# Reading an antibody interface on a Paenibacillus copper amine oxidase-like protein

The target is a copper amine oxidase-like protein from Paenibacillus, possibly just one domain: MKNMILIGYMLGGIIGLTGNISDDSHLTLAATAPSTQEKQIYQLQTVNGISLYDNQSSVIEKKGEPALITEDPYIKGFEIYHYPGMNIIFSDGAVNFVEVLAGVDTFTIDGIPIPATVEAVKEALGEPDYVAEDGIVFQRNEALLKLFIDRDTQNLTSIHYYHISAA

The starting binder is an antibody Fv: VH: EVQLVESGGSVVQPGRALRLSCAASGITISNADMYWVRQAPGKGLEWLGVIRRRAGSTYYADSVKGRFTISRDNSKNTLYLQMNSLRIEDTAVYYCAKGLSHYHQNYGAMAVWGQGTTVTVSS VL: QSVLTQPRSVSGSPGQSVTISCTGTSSDGGDLNYVSWYQQHPGKAPKFMIYDTSKQPSGVPDRFSGSKSGNTASLIISGLQAEDEADYYCSSEAGSYTRVFGGGTQLTVL

Modelled complex:
Amino acid sequence: MKNMILIGYMLGGIIGLTGNISDDSHLTLAATAPSTQEKQIYQLQTVNGISLYDNQSSVIEKKGEPALITEDPYIKGFEIYHYPGMNIIFSDGAVNFVEVLAGVDTFTIDGIPIPATVEAVKEALGEPDYVAEDGIVFQRNEALLKLFIDRDTQNLTSIHYYHISAA
Amino acid sequence: EVQLVESGGSVVQPGRALRLSCAASGITISNADMYWVRQAPGKGLEWLGVIRRRAGSTYYADSVKGRFTISRDNSKNTLYLQMNSLRIEDTAVYYCAKGLSHYHQNYGAMAVWGQGTTVTVSS
Amino acid sequence: QSVLTQPRSVSGSPGQSVTISCTGTSSDGGDLNYVSWYQQHPGKAPKFMIYDTSKQPSGVPDRFSGSKSGNTASLIISGLQAEDEADYYCSSEAGSYTRVFGGGTQLTVL
């Protein structure tokens, strides 16, 4: 695995990415391991009320009909439900990832409102678990929350919430 | 719907520089990995490099590293290939290509291709 | 650098199946990763046929399929048709964010 070097750099308390190949398999462990238990109260079980174990029918039950449904022109089984402020991408009817769009003021993690800023997310979740070339990533259990950060402005451009196996 | 159109191919002498363009429509170019690939006459495809979506980090094949530079201009929705110190063996049809849309899957697939632009390096 | 070896040519008759192999011989010791396949007719740009080893893009006929075993990936074309006569290329990851193509295989439909 080309990203096993990242795992080999890990401090002994972090069980990182293993075996799965994806865009996010090129993650670099953050310089500091998560060490404060107070920053672990969020478990990333939902983002905007959506669980990574939801399907199309349960998402509709939670959020109502999307404003628009589109399909990926190349990837079979990928549908995008478009909602105000967020998109939900399905793979074969299961949530693949949730995208919180740029420009929203707040979103929720585990039902708790959080300002959609890098600073507020770090205050809630602590230091990131991984660094990517285009942002920072937090992990709780098998859930990942990636903040995309513009290198020039340092502004948050979007947030993705996904299962480590989708990575 | 998604279209990529290469331009700027010409006949140039060895040692000269040339910039190729790839105009994109139907997508926002900064939201996709964008690739350059070439094909010498009668030969196979040769992967040259990528500019990554969003952050815009670039990566190159060893054969062109240090001589070729990939860039983009988001305001013109255009990808560029700057080729310096051209050699006869750089003679080829040059293609741009777009990766798949979904960020967390499908790394490295080149889903949409332009029709190519021809570069001939001869003395 | 990674090298992908493909047979120079393969042939088959209409209605038959053919398999085009793509074998990794890496000086870096890596296996095939993120394998994709491309079809190219003479004078045309390559066409995207298979990604992630075995997944078919929308619009590609079901008779095109892909697989991998060890360091060899395969493109399987069943029910050969005259229009399948083309060159076929595999591609795999070569290093972090870099890729390589195989040498290409000319398919002739007899």

Residues are numbered sequentially along each chain. At the outset, heavy-chain CDR-H2 faces the target's acidic D23, E99, E133 and D134. CDR-H3 reaches target F97, H160 and Y162 and shares the Y74–K76 loop with the light chain, while both chains touch target H26.

All structures and binding effects here come from computer prediction, not measurement. Each step mutates the parent, meaning the best design so far.

## The light-chain contacts

Step 1. Is light-chain E93D, in CDR-L3, predicted to outperform the parent?

Result: No, they perform alike, and the parent stays. E93 hydrogen-bonds to target H26, whereas the shorter aspartate makes no lasting contact. That bond appears dispensable.

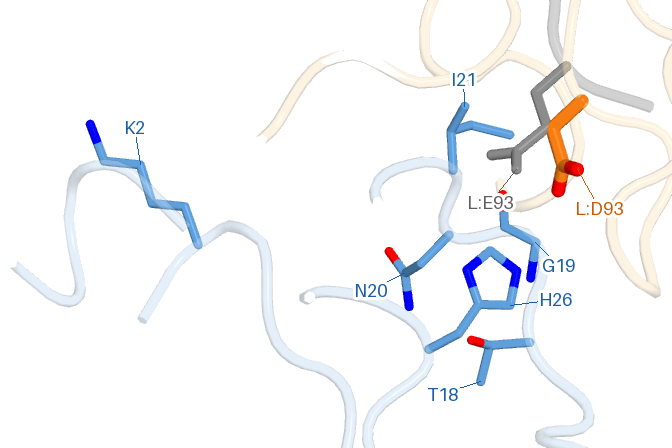
Light-chain E93D with target N20, I21 and H26; close-ups show the old side chain in gray, the new in orange and target residues in blue. Throughout, dashed lines are the polar contacts of just the one model drawn; the text goes by what most predictions agree on, which may be fewer bonds.

Step 2. What would you predict for target engagement after light-chain Y51F, in the framework?

Result: Probably weaker engagement. Both rings rest on target I75, but heavy-chain H104 loses target F97 and its hydrogen bond to H160. New contacts with target F97 and D23 apparently fail to compensate. The missing hydroxyl may matter indirectly.

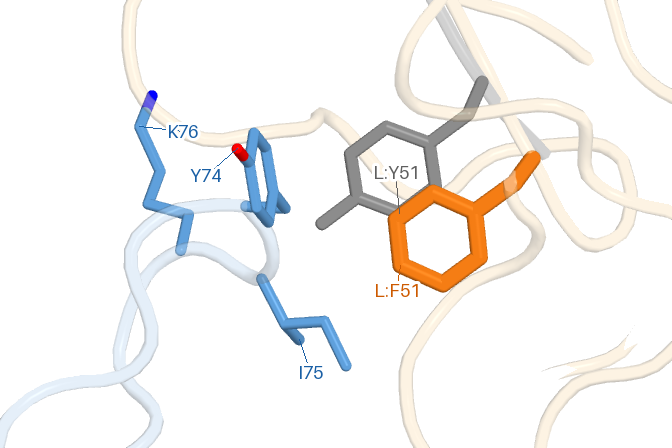
Light-chain Y51F with target Y74, I75 and K76.

Step 3. Consider light-chain Y34F in CDR-L1 with light-chain E93S. Do they raise, lower or preserve binding?

Result: They lower predicted binding. In the parent, Y34 grazes target I21, S22 and S25, and E93 bonds to H26. The variant cannot be placed reliably, so neither its contacts nor each mutation's share can be read.

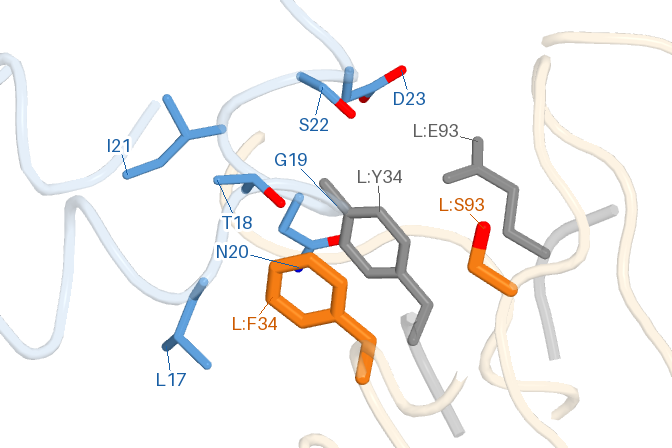
Light-chain Y34F and E93S with target residues L17 through D23.

## The acidic patch and the Y74 loop

Step 4. Does heavy-chain A55S, in CDR-H2, outperform the parent?

Result: Yes, it is predicted to, and it becomes the parent. Serine keeps alanine's packing on target D134 and adds a hydrogen bond to E133. Heavy-chain R52 also gains a salt bridge to D134, and heavy-chain Y107 reaches target D24. A small hydrogen-bond donor seems well suited to these carboxylates.

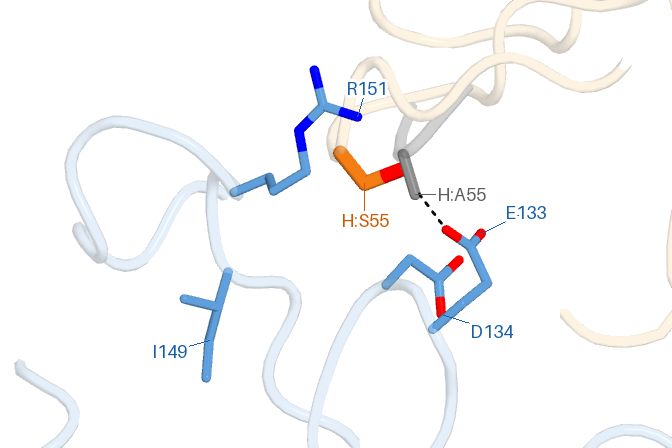
Heavy-chain A55S with target E133, D134 and R151.

Step 5. How does engagement respond to heavy-chain R52W, in CDR-H2, together with light-chain Y51Q?

Result: It is probably much weaker. R52 forms salt bridges with target E133 and D134, and Y51 lies against I75. The variant gives up both a positive charge and that ring, and yields no trustworthy structure. Either mutation could be responsible.

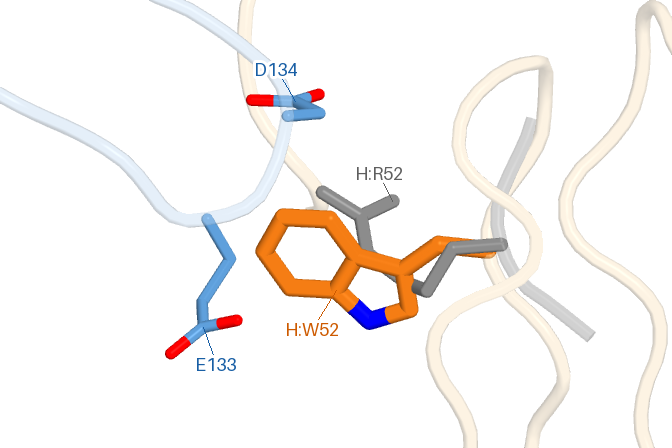
Heavy-chain R52W with target E133 and D134.

Step 6. Take heavy-chain L100S, in CDR-H3. Does binding rise, fall or hold?

Result: Predicted binding falls sharply. Leucine touches target Y74 and I75, but serine reaches only I75, and the R52–D134 and Y107–D24 contacts gained in step 4 disappear. A small polar residue probably leaves this hydrophobic spot underfilled.

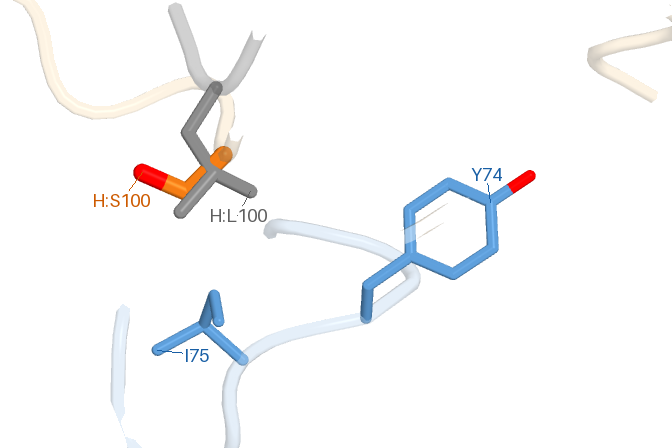
Heavy-chain L100S with target Y74 and I75.

Step 7. Does light-chain Y97R, in CDR-L3, beat the parent?

Result: No, it is predicted to underperform. Arginine retains tyrosine's packing on target H26 and E133, adding a hydrogen bond and a salt bridge respectively. However, the binder shifts, breaking the heavy-chain links from R52 to D134, R54 to E99 and S55 to E133. A new charge pair may not repay the disturbance to existing ones.

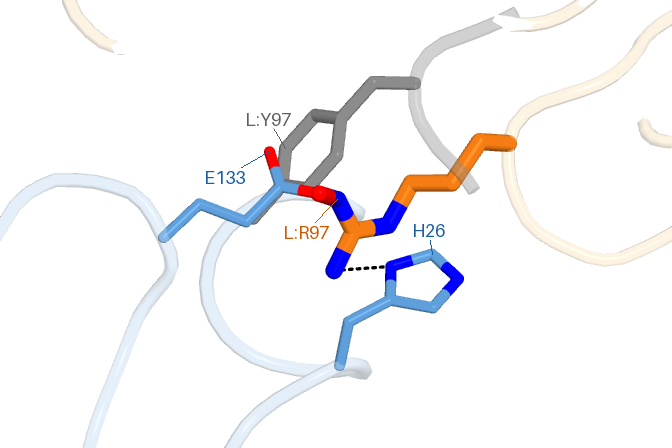
Light-chain Y97R with target H26 and E133.

Step 8. What do you expect from heavy-chain L100F?

Result: Probably weaker engagement. Phenylalanine keeps target I75 but, like serine, loses Y74, and heavy-chain Y107 again leaves target D24. Together, the two replacements suggest that leucine's shape matters as well as its hydrophobicity.

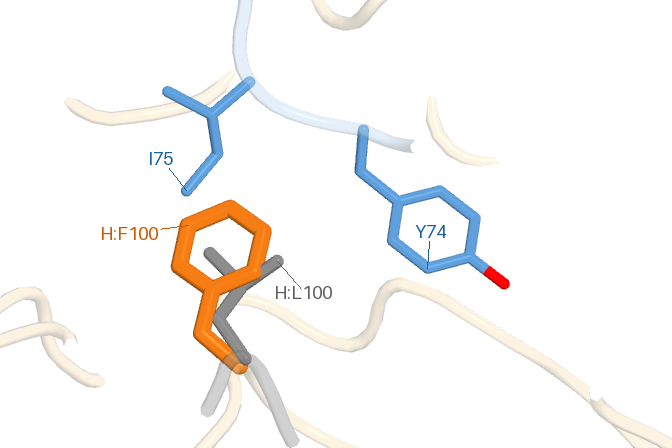
Heavy-chain L100F with target Y74 and I75.

## CDR-H2 and the neighboring loops

Step 9. Consider heavy-chain R54Y, in CDR-H2. Does it raise, lower or preserve binding?

Result: It raises predicted binding and is carried forward. Arginine offers a salt bridge to target E99, a hydrogen bond to S158 and packing on F148. Tyrosine hydrogen-bonds to E99 and lies against both F148 and S158. Its ring may cover these strands better while still satisfying the carboxylate. Heavy-chain Y107 loses target D24 here too, so that contact seems expendable.

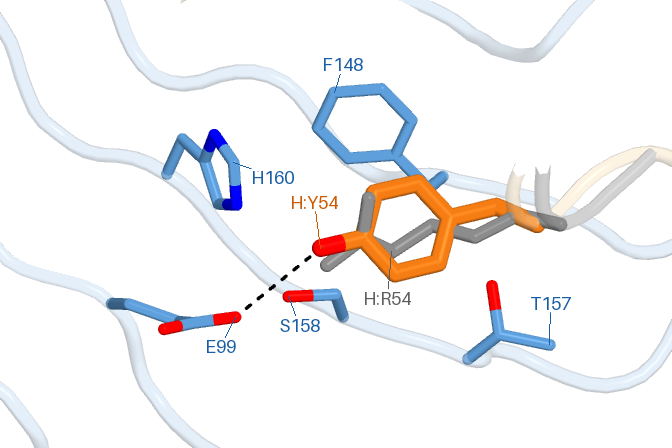
Heavy-chain R54Y with target E99, F148 and S158.

Step 10. Will heavy-chain Y59N, in CDR-H2, outperform this parent?

Result: No, the prediction is worse. Both residues only brush target E133, so direct contacts explain little. The binder moves, costing heavy-chain R52 its bridge to D134 and loosening the hold on target H26. The ring may help position its neighbors.

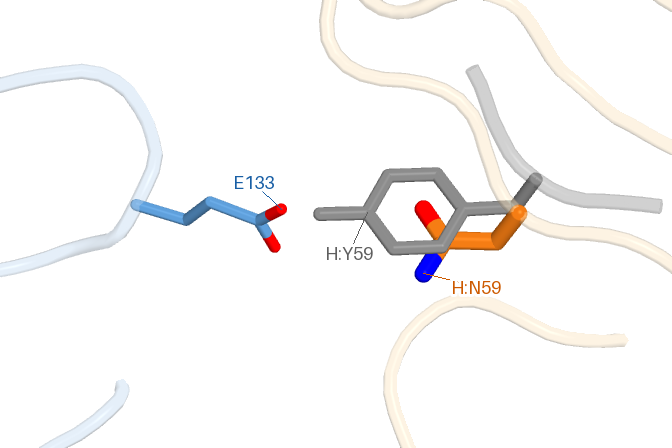
Heavy-chain Y59N with target E133.

Step 11. What happens to engagement when heavy-chain S55Q is combined with light-chain Y97G?

Result: It probably weakens greatly. S55 contacts target E133, D134 and the R151 backbone, whereas glutamine lies against T157 in a shifted complex. Glycine surrenders Y97's packing on target H26 and scarcely reaches E133. Crowding at one position and a gap at the other are both plausible, but cannot be separated.

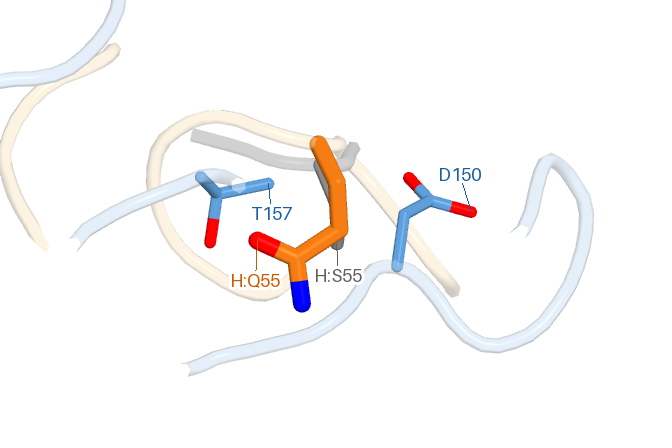
Heavy-chain S55Q with target D150 and T157, the old binder overlaid on the new pose.

Step 12. Take heavy-chain A111G, in CDR-H3. Does binding rise, fall or hold?

Result: Predicted binding falls steeply. Alanine's packing on target Y74 gives way to a hydrogen bond from the glycine backbone. Heavy-chain Y107 loses target H26, and light-chain Q56 loses K76. Removing the methyl group may both open a gap and loosen the loop.

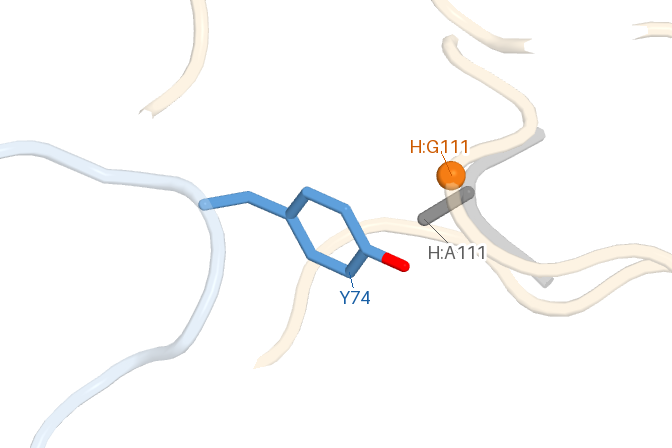
Heavy-chain A111G with target Y74.

Step 13. Does light-chain Y97R outperform the parent that now carries heavy-chain Y54?

Result: No, it is predicted to do far worse. Arginine touches target H26 and E133 as tyrosine does, this time without a salt bridge. Heavy-chain Y107 and light-chain E93 both lose H26. In both backgrounds, tyrosine seems to support the surrounding contacts better.

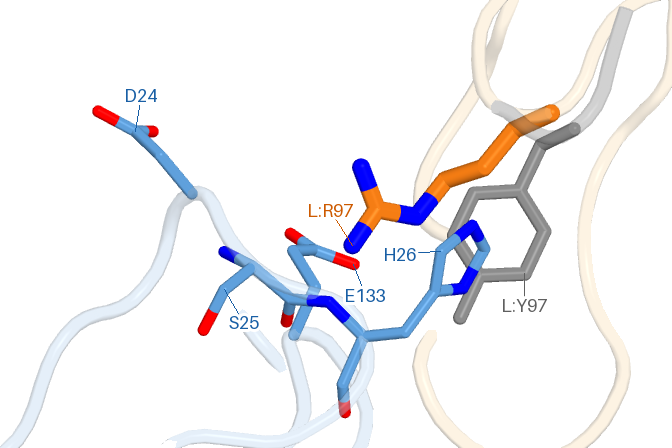
Light-chain Y97R with target D24, S25, H26 and E133.

Step 14. What would you predict for heavy-chain S57T, in CDR-H2?

Result: Probably weaker engagement. Serine hydrogen-bonds to target E133, while threonine only skims E133 and R151. The binder shifts and loses contacts with target H26. The added methyl may keep the hydroxyl from lining up.

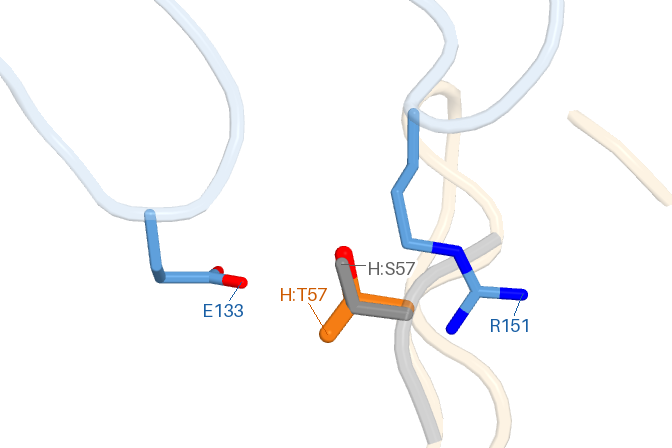
Heavy-chain S57T with target E133 and R151.

## Around the target's aromatic residues

Step 15. Consider heavy-chain H104I with heavy-chain Q105M, both in CDR-H3. Do they raise, lower or preserve binding?

Result: They raise predicted binding, and both enter the parent. H104 hydrogen-bonds to target H160 and touches Y162; isoleucine drops H160 but nestles against F97, Y162 and A167. Methionine keeps glutamine's contact with target A167 and adds N20. Nonpolar side chains seem to suit this patch, even though heavy-chain Y103 loses target I75 and F78. Neither mutation can be credited alone.

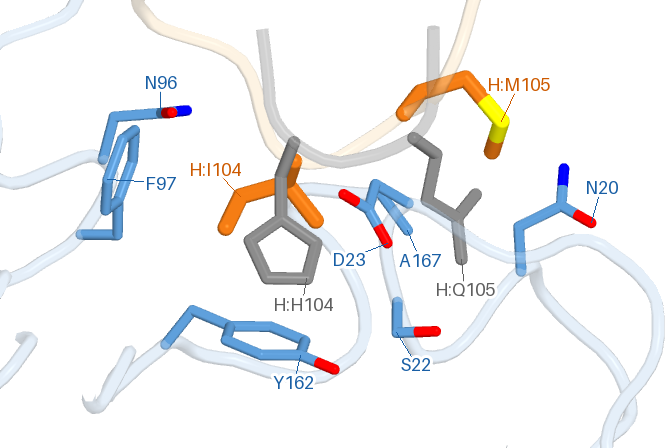
Heavy-chain H104I and Q105M with target N20, F97, Y162 and A167.

Step 16. Does heavy-chain Y54L outperform the parent?

Result: No, it is predicted to fall far short. Leucine keeps target F148 but loses S158 and the bond to E99. The binder shifts, and heavy-chain L100 and H102 lose contacts too. Arginine and tyrosine both reach E99 with a polar tip, which this position appears to need.

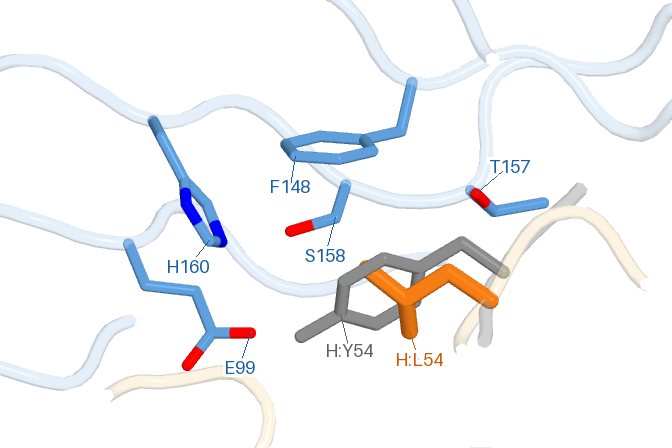
Heavy-chain Y54L with target E99, F148 and S158.

Step 17. What does light-chain P57L, in CDR-L2, do to engagement?

Result: It probably weakens it. Both residues lie against target Y74, but neighboring light-chain Q56 loses its hydrogen bond to K76, and CDR-H3 rearranges its contacts around target D72. Proline's rigidity may keep CDR-L2 aligned.

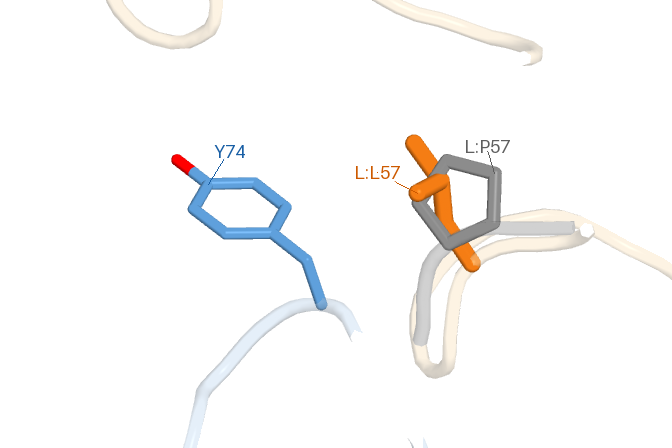
Light-chain P57L with target Y74.

## What the target wants

The best design comes from step 15 and carries heavy-chain R54Y, A55S, H104I and Q105M. Its interface is modelled with confidence, and it is predicted to bind far better than the start.

Its sequence is: VH: EVQLVESGGSVVQPGRALRLSCAASGITISNADMYWVRQAPGKGLEWLGVIRRYSGSTYYADSVKGRFTISRDNSKNTLYLQMNSLRIEDTAVYYCAKGLSHYIMNYGAMAVWGQGTTVTVSS VL: QSVLTQPRSVSGSPGQSVTISCTGTSSDGGDLNYVSWYQQHPGKAPKFMIYDTSKQPSGVPDRFSGSKSGNTASLIISGLQAEDEADYYCSSEAGSYTRVFGGGTQLTVL

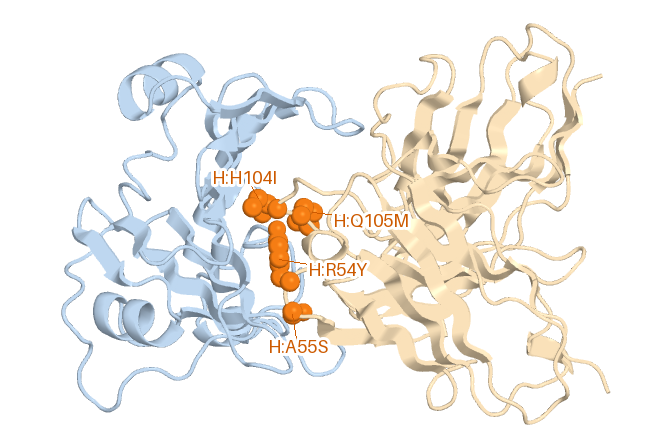
The final complex, with the target pale blue, the binder pale orange and side chains that differ from the start as orange spheres.

Around target D23, E133 and D134, the predictions favor small serines at heavy-chain 55 and 57, with tyrosine at 59. Heavy-chain R52 and R53 supply salt bridges, though neither is tested alone. Heavy-chain 54 does best with tyrosine, which covers target F148 while bonding to E99.

The patch around target F97, Y162 and A167 favors the nonpolar heavy-chain pair I104 and M105. Target Y74 is held by a close-fitting cluster that includes heavy-chain L100 and A111 and light-chain P57. Tyrosine is also preferred at light-chain 51 and 97.

The predictions argue against resizing the residues around Y74, enlarging heavy-chain S57, removing the polar tip at heavy-chain 54, or placing arginine at light-chain 97 merely because an acidic residue lies nearby.